The target is a protein from Gammaproteobacteria containing a type I restriction enzyme R protein N-terminal domain: MAFSDYRKYTASELKKIFRVTIKNNEDLFSSFIPSGNDYAELQTSVIKMSSRLRLSKFDNEATRGNLLVARILWTASEVYNLGVFFEPLVNFQEQPPIILPHQLNGAYDGALSLDEIDLVSPIISIVEVKRSNLAEGLGQCLAEMYATLHIFQQEKVYGIITDGEVWEFLLLQDAVLSVDARNYYIKSVADIVDRIGYIAMLFTT

The starting binder is a nanobody of 115 residues: QVQLVESGGALVQPGGSLRLSCAASGFSLSTKLARWYRQAPGKEREWVASMIGKGGNNSYEDSVKGRFTISRDDARNTVYLQMNSLKPEDTAVYYCNVRYGGDYWGQGTQVTVSS

Computed backbone of the complex, before any changes:
């Protein structure tokens, strides 16, 4: 029983399971200002890689994670001085405050922290990688975000669901899961990297 | 080895300006998370301003927004807090904090805003 067991639930079921409100069409980035950083090298690299993947029979979650997602997350970590952690094991040994159908344990696909060395609070975002339909990642992402709030004793955490080309941002705070109204695409990596930087700033208190 | 030293605290009149400095030695400030906190007598230490990374993304506590500006000079390995339109409620000891594998603190510098 792990985080991945939450993949099978609909949004309606997840609301009941986690006792949360789900809001879509939120503007999570209303105060966002672009950094002005030069991302030309990353931009060229991810477009080239994406083009190759469209011709490949081996285009899967692991390939997208290692070739697209990791490049973008690493660039964000360098620019904004973040810790980036791939497949960290998370062990929630305490009882959550509500009764859940599955345990909150396993590996995240990725996690971002303000600590560049260790996976410690503040955890600014978790990352869930999907091959296709990003909606199928909602249950696992919510479970991981919920676990992060309790394990690391935080008031909020962001989530990212992505197939490497399309990036969705979420926020869990005050028993509300907010889904950003916009998707972001690798045609402009600046839109993705700088939003990760924006998120990081919200945790610098 | 790693050291942060604040300076620039002074007594000023309301409406005045000050610039605080935090000089780092033993490591590079470039891109690091840098913060200013303050502690007034009898109160808990409170966050004032942050900056992180290469861009100029900065964050401020609501009561100082528009009046205070955090910045850094990589060549001098120094973080600054420019404080304008100072008010008596800004009176506090101001502390520099930098995160580099852990939190490093300076000794503090006293700012007093009084007629």
């Amino acid at each position: 029983m792990a985080f991945s067991d939450y993949r099978k639930y609909t949004a309606s079921e997840l609301k009941k399971i986690f006792r949360v409100t789900i809001k879509n069409n939120e503007d999570l980035f209303s105060s966002f200002i672009p950094s002005g950083n030069d991302y030309a090298e990353l931009q060229t690299s991810v477009i080239k890689m994406s083009s190759r993947l469209r011709l490949s029979k081996f285009d899967n979650e692991a390939t997208r994670g290692n070739l697209l997602v990791a490049r973008i997350l690493w660039t964000a970590s360098e620019v904004y001085n973040l810790g980036v952690f791939f497949e960290p094991l998370v062990n929630f040994q305490e009882q959550p405050p509500i009764i859940l159908p599955h345990q909150l344990n396993g590996a995240y696909d990725g996690a971002l922290s303000l600590d560049e060395i260790d996976l410690v609070s503040p955890i600014i975002s978790i990352v869930e990688v999907k091959r296709s339909n990003l909606a199928e990642g909602l249950g696992q992402c919510l479970a991981e975000m919920y676990a992060t709030l309790h394990i690391f004793q935080q008031e909020k955490v962001y989530g990212i669901i992505t197939d490497g080309e399309v990036w969705e941002f979420l926020l869990l705070q005050d028993a509300v899961l907010s889904v950003d109204a916009r998707n972001y695409y690798i045609k402009s990596v600046a839109d993705i990297v700088d939003r990760i930087g924006y998120i990081a700033m919200l945790f610098t208190t | 080895q790693v050291q942060l030293v604040e300076s620039g605290g002074a007594l000023v009149q309301p409406g005045g300006s000050l610039r605080l400095s935090c000089a780092a030695s033993g490591f590079s400030l470039s891109t690091k998370l840098a913060r200013w906190y303050r502690q007034a007598p009898g109160k808990e230490r409170e966050w004032v301003a942050s900056m992180i990374g290469k861009g100029g993304n900065n964050s401020y506590e609501d009561s100082v927004k528009g009046r205070f500006t955090i910045s850094r000079d990589d060549a001098r390995n120094t973080v600054y807090l420019q404080m304008n339109s100072l008010k008596p409620e800004d009176t506090a000891v101001y502390y520099c904090n930098v995160r580099y594998g852990g939190d490093y603190w300076g000794q503090g510098t006293q700012v007093t805003v009084s007629s």

Residues are numbered sequentially along each chain, not by an antibody scheme. Every structure and binding effect here is predicted by a model, and none is an experimental finding.

The site brings together helices and loops of the target, including the end of its chain, Thr204 and Thr205. At the start, binder Leu33 and Ser50 rest against Thr204. Ser50 hydrogen-bonds to that threonine's side chain and backbone, and binder Arg35 also bonds to its backbone. From the nanobody framework, Tyr37 bonds to the backbone of target Thr205, while Trp47 lies against that residue.

Elsewhere, binder Thr31 hydrogen-bonds to target Asn81, binder Ile52 contacts target Tyr80 and Asn81, and binder Lys54 pairs backbone to backbone with target Val79. Binder Arg99 forms a salt bridge with target Asp115. Each round mutates the parent, meaning the best design so far.

## Round 1: Tyr100Ser

How would you characterise the effect of Tyr100Ser on binding? Neutral: predicted binding is about the same, and the parent stays.

This CDR3 tyrosine only grazes target Glu116, and serine makes no lasting contact. The aromatic ring apparently contributes little, so there is little to lose by removing it.

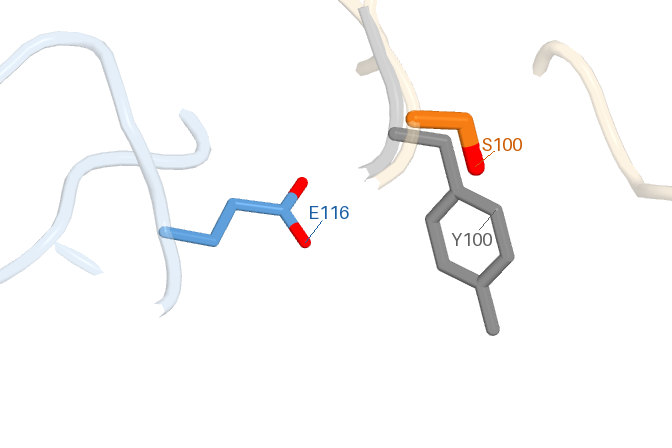
Tyr100Ser beside target Glu116, with the old side chain gray, the new one orange and target residues blue, as in all close-ups. Here and below, any dashes link polar atoms that lie close in one sampled model; the text counts only contacts that most of the models share.

## Round 2: Gly53Trp

Say we put Gly53Trp into the binder: gain, loss, or no real change? A large predicted loss.

Gly53 in CDR2 lightly touches target Val79 and Tyr80. With tryptophan there, the model cannot place the binder with confidence. The largest side chain probably finds no room where glycine has only a hydrogen.

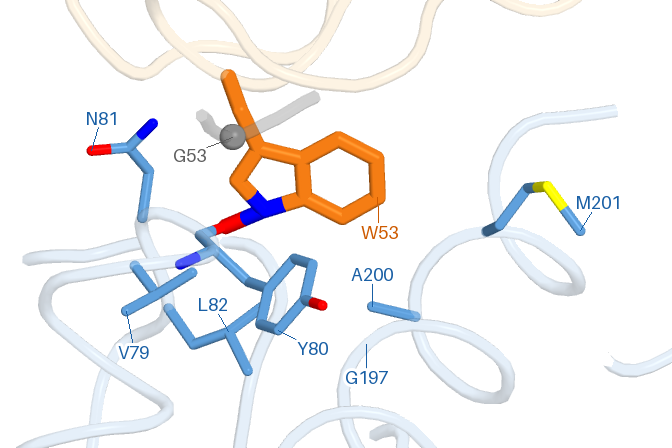
Gly53Trp with target Val79, Tyr80, Asn81, Leu82, Gly197, Ala200 and Met201.

## Round 3: Arg99His

Is Arg99His likely to reinforce the interaction? No, it is predicted to leave it much as it is, and arginine stays.

The CDR3 arginine's salt bridge with target Asp115 gives way to a hydrogen bond from histidine, which still rests against the aspartate. A polar partner seems to serve about as well here as a fully charged one.

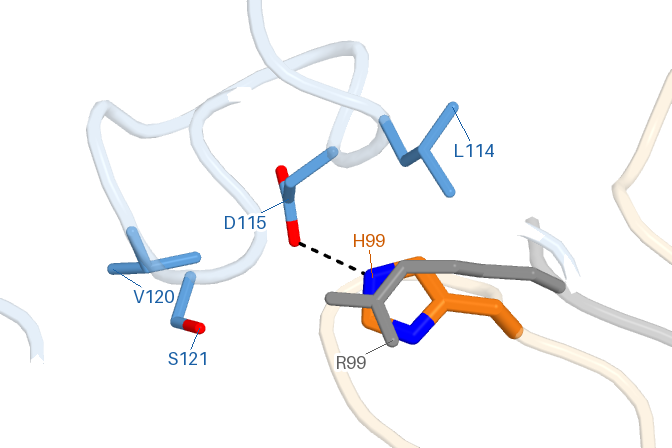
Arg99His with target Leu114, Asp115, Val120 and Ser121.

## Round 4: Arg35Phe

What effect does Arg35Phe have? An unfavourable one: modelled binding suffers greatly.

Arg35 in CDR1 donates a hydrogen bond to the backbone of target Thr204. A phenylalanine side chain has no donor, and the mutant has no reliable placement. The missing bond, the rigid ring or both could be responsible.

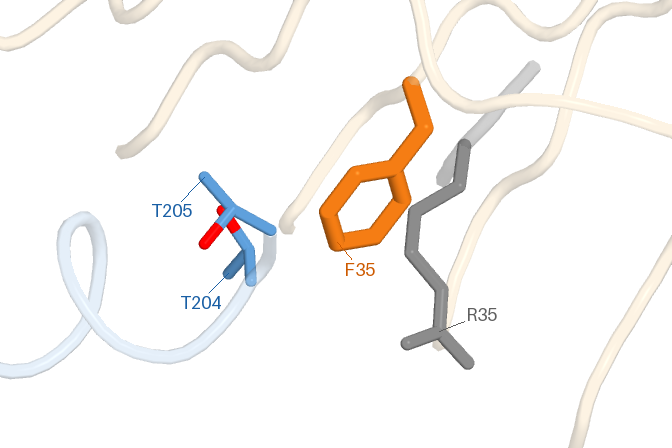
Arg35Phe beside target Thr204 and Thr205.

## Round 5: Arg35His

Suppose we try Arg35His: does binding rise, fall or hold? It falls steeply in the prediction.

Histidine can donate a hydrogen bond, yet no convincing complex emerges. It is much shorter than arginine and may not reach the backbone of target Thr204. Together, the two mutations suggest that this position needs length and flexibility as well as a donor.

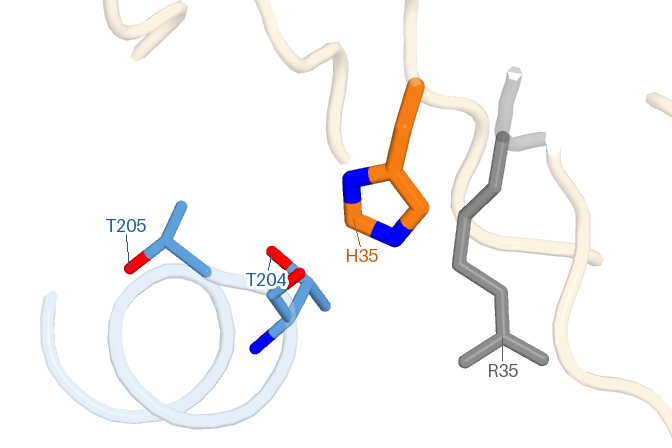
Arg35His beside target Thr204 and Thr205.

## Round 6: Ser59Trp

Would Ser59Trp strengthen the interaction? No, it is expected to undermine it severely.

Ser59 in CDR2 just brushes target Met201 and Thr204. Although tryptophan often sits well against methionine, here it leaves the binder's position uncertain. The space may be too small for its double ring.

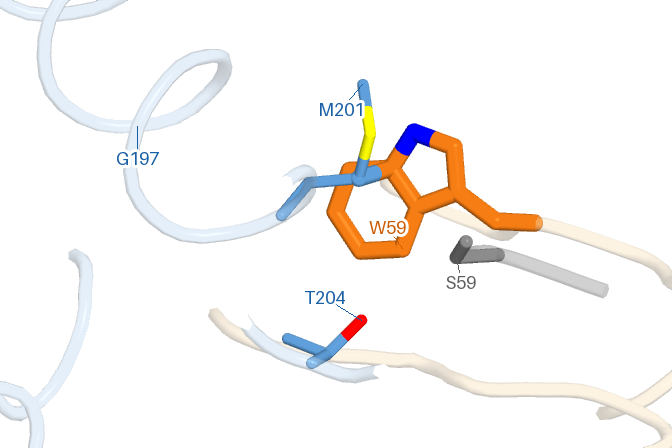
Ser59Trp with target Gly197, Met201 and Thr204.

## Round 7: Ser59Asn

How would you describe the effect of Ser59Asn? Favourable: predicted binding improves, and this design becomes the parent.

Where serine makes only glancing contact, asparagine lies against target Met201 and hydrogen-bonds to its backbone. A modest extension ending in an amide appears to bridge the gap without the bulk of tryptophan.

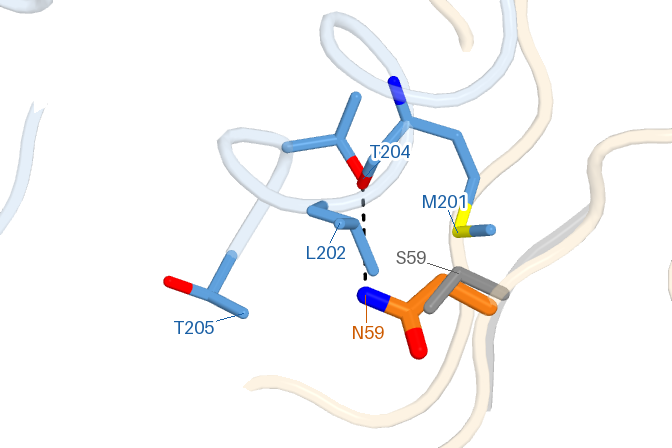
Ser59Asn with target Met201, Leu202, Thr204 and Thr205.

## Round 8: Leu33Val

Say we introduce Leu33Val: gain, loss, or no real change? A heavy computed loss.

Leu33 in CDR1 sits against target Thr204, and with valine the model finds no dependable arrangement. Both side chains are hydrophobic, but valine is shorter and branches closer to the backbone, so it plausibly falls short of the threonine.

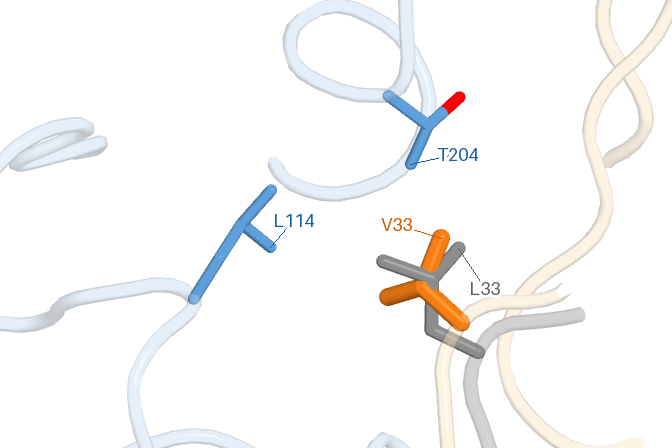
Leu33Val with target Leu114 and Thr204.

## Round 9: Gly55Pro

Is the interaction likely to be reinforced by Gly55Pro? No, the prediction is that it weakens.

At this CDR2 position, glycine and proline both skim target Ser35. Binder Asn57 even gains a hydrogen bond to the backbone of target Gly197, so the contacts do not explain the decline. Proline may restrict a loop that benefits from glycine's freedom.

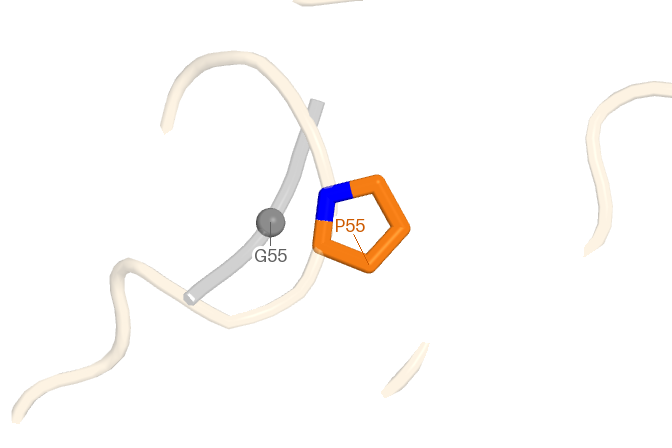
Gly55Pro, with no target residue near enough to be drawn.

## Round 10: Ser50Asp

What does Ser50Asp do to binding? Its effect is unfavourable: predicted binding suffers badly.

Ser50 in CDR2 bonds to both the side chain and the backbone of target Thr204. The aspartate mutant cannot be placed reliably. A carboxylate is larger, costly to bury and unable to donate a hydrogen bond as serine does, and any of these might spoil the fit.

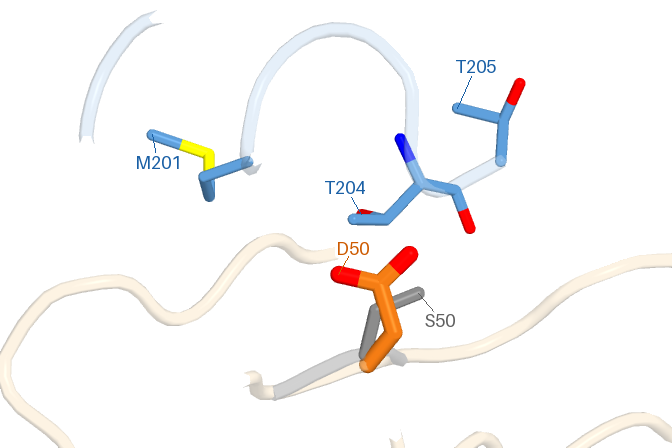
Ser50Asp overlaid on the parent's pose, with target Met201, Thr204 and Thr205.

## Round 11: Asn57Asp

If we make Asn57Asp, do we gain, lose or stay level? We lose a great deal of predicted binding.

Asn57 in CDR2 leans on target Met201, whereas aspartate yields no well-defined complex. The two are nearly the same shape, which points to chemistry: perhaps a negative charge on so short a side chain sits too close to the nonpolar methionine.

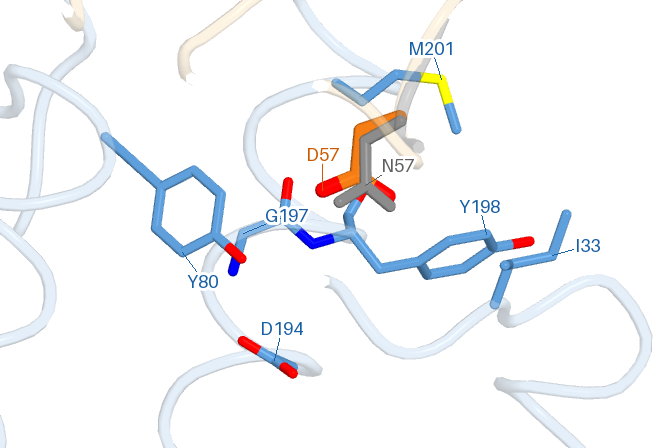
Asn57Asp overlaid on the parent's pose, with target Ile33, Tyr80, Asp194, Gly197, Tyr198 and Met201.

## Round 12: Ser50Arg

Should we expect Ser50Arg to reinforce the interaction? No, in the model it is greatly undermined.

Serine's close fit with target Thr204 gives way to an uncertain binding arrangement. Arginine has hydrogen-bond donors to spare, so donating is apparently not enough. Its bulk and charge probably cannot be accommodated.

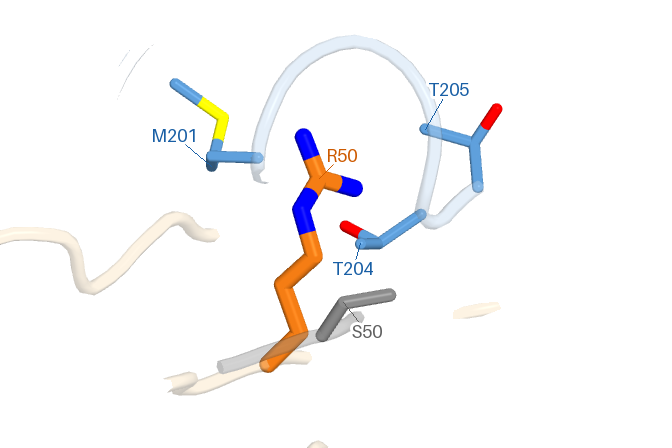
Ser50Arg with target Met201, Thr204 and Thr205.

## Round 13: Arg99Trp

How would you judge the effect of Arg99Trp? Unfavourable: computed binding suffers.

In the current parent, Arg99 only brushes target Leu114, Asp115 and Pro122. Tryptophan keeps faint contact with the first two, a difference that explains little. Since histidine is tolerated in round 3, a large, mostly nonpolar ring may simply be a poorer neighbour for the aspartate.

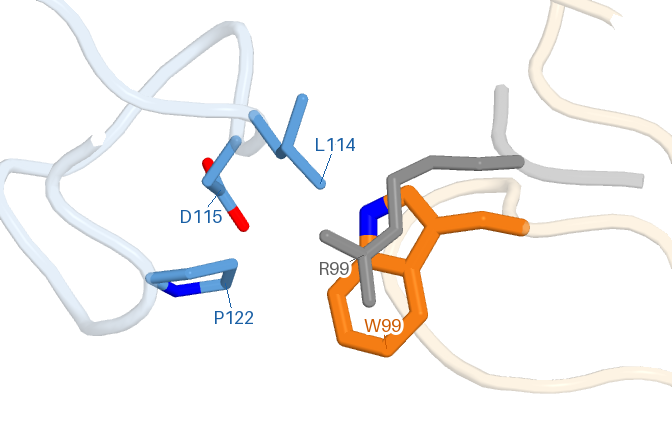
Arg99Trp with target Leu114, Asp115 and Pro122.

## Round 14: Ser50Thr

Say we build in Ser50Thr: gain, loss, or no real change? A large loss, as modelled.

Threonine keeps the hydroxyl that serine offers target Thr204 and adds only a methyl group, yet no trustworthy placement results. That methyl may crowd the contact or turn the hydroxyl away. All three replacements are larger than serine, which suggests a tight limit on size.

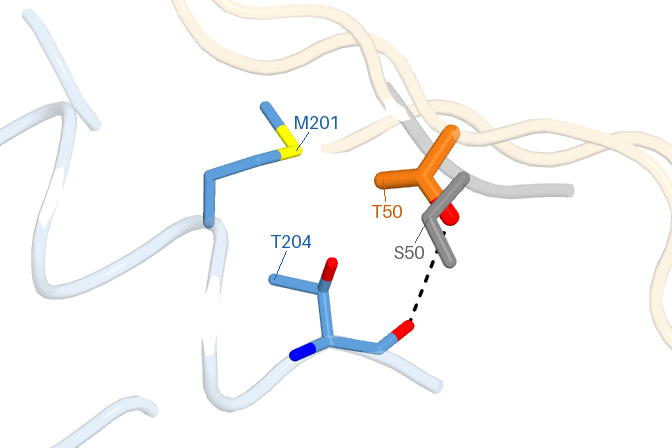
Ser50Thr with target Met201 and Thr204.

## Round 15: Leu33Pro

Is Leu33Pro likely to strengthen the interaction? No, it is predicted to weaken it sharply.

Without leucine against target Thr204, the model is again unsure where the binder sits. Like valine, proline lacks leucine's reach, and it may also distort CDR1 by constraining the backbone.

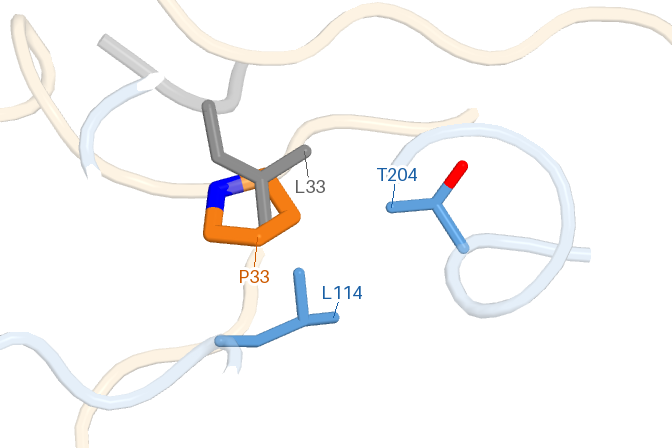
Leu33Pro with target Leu114 and Thr204.

## Round 16: Asn57Glu

What is the effect of Asn57Glu? Favourable: modelled binding improves, and the mutation joins Ser59Asn in a new parent.

Asparagine rests on target Met201, while glutamate lies against target Ile33 and Tyr198. Aspartate carries the same charge and fares far worse, so charge alone cannot explain the gain. Glutamate's extra methylene probably supplies packing surface and lets the carboxylate reach a more comfortable position.

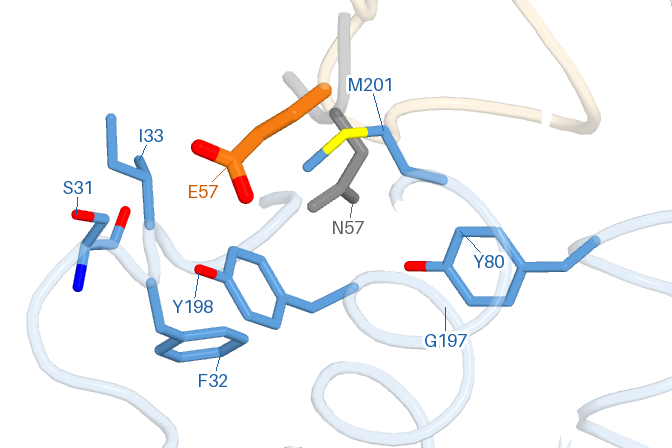
Asn57Glu with target Ser31, Phe32, Ile33, Tyr80, Gly197, Tyr198 and Met201.

## Round 17: Gly53Ile

Suppose we add Gly53Ile: does binding rise, fall or hold? It falls far in the prediction.

Gly53 now lies just within touch of target Val79, Tyr80 and Asn81, and isoleucine leaves the complex poorly defined. As with tryptophan, the side chain may crowd this surface, or the loop may need a backbone shape that glycine adopts most easily.

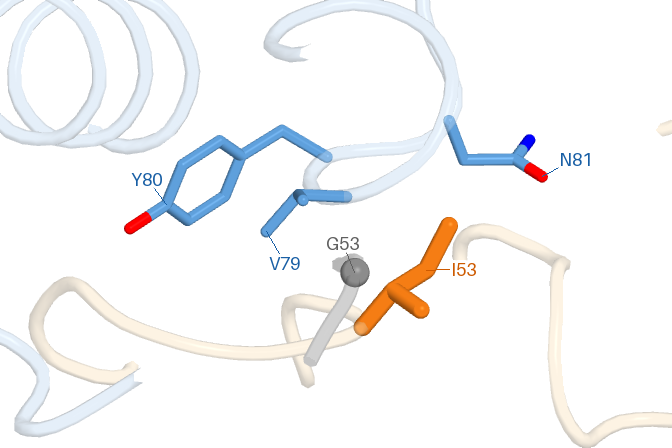
Gly53Ile overlaid on the parent's pose, with target Val79, Tyr80 and Asn81.

## Round 18: Asn58Tyr

Would Asn58Tyr reinforce the interaction? No, it is expected to undermine it greatly.

Either residue at this CDR2 position scarcely meets target Met201, and the changes come elsewhere. Binder Arg35 switches its hydrogen bond from the backbone of target Thr205 to that of Thr204, and binder Ile52 shifts from target Thr204 to Met201. Binder Glu57 gains contact with target Tyr80, while the backbone of binder Lys54 loses a bond to target Asn37. Tyrosine seems to disturb the wider fit, though no single change clearly accounts for the loss.

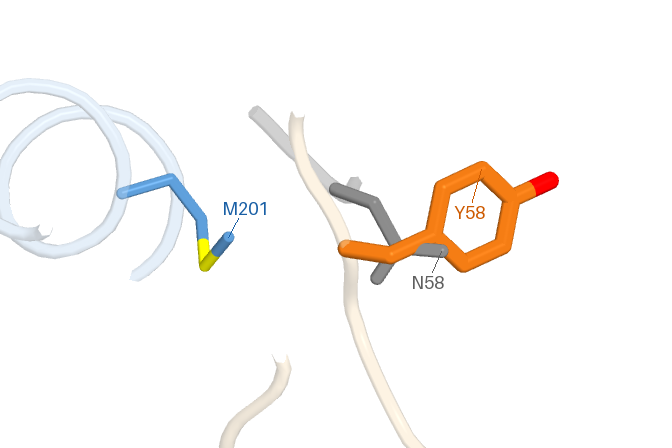
Asn58Tyr beside target Met201.

## The resulting design

The best design carries Ser59Asn and Asn57Glu: QVQLVESGGALVQPGGSLRLSCAASGFSLSTKLARWYRQAPGKEREWVASMIGKGGENNYEDSVKGRFTISRDDARNTVYLQMNSLKPEDTAVYYCNVRYGGDYWGQGTQVTVSS

Its predicted binding is far better than that of the starting nanobody, with moderate confidence in the modelled interface.

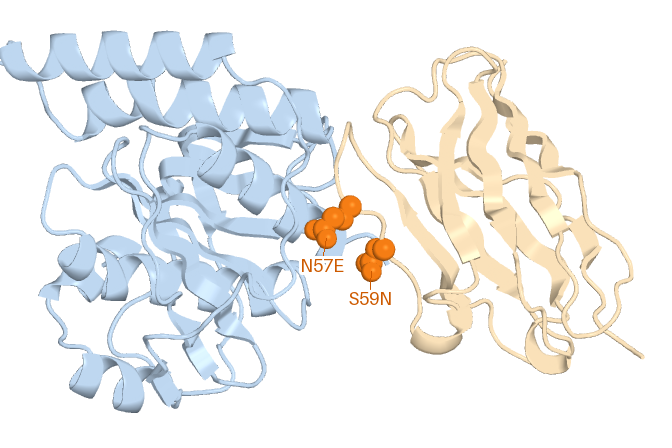
The whole final complex, with the target pale blue, the binder pale orange and the side chains of binder Glu57 and Asn59 as orange spheres.

What, then, does this target want? The predictions favour a close grip on its terminal Thr204 and Thr205. On the binder, that means a small hydroxyl at position 50, leucine's hydrophobic reach at 33 and a long donor at 35, where arginine ends up bonding to the backbone of target Thr205. Binder Tyr37, Trp47 and Ile52 complete this grip, while Thr31 holds target Asn81 and the Lys54 backbone holds target Val79 and Asn37. No round tests those five binder residues.

The predicted gains lie beside that grip, in CDR2. Position 59 favours a compact amide, which in the final design bonds to target Thr204 as well as the backbone of Met201. Position 57 favours glutamate, long enough to lie against target Ile33 and Tyr198. In CDR3, a polar partner for target Asp115 suits position 99, where the final arginine forms a salt bridge, and the ring at 100 appears dispensable.

The predictions argue for keeping glycine at binder positions 53 and 55, and against rings at 35, large aromatics at 58, 59 and 99, shorter side chains at 33, aspartate at 57 and anything larger than serine at 50. Even conservative mutations call for care here, because a single carbon can separate a favoured side chain from a strongly disfavoured one.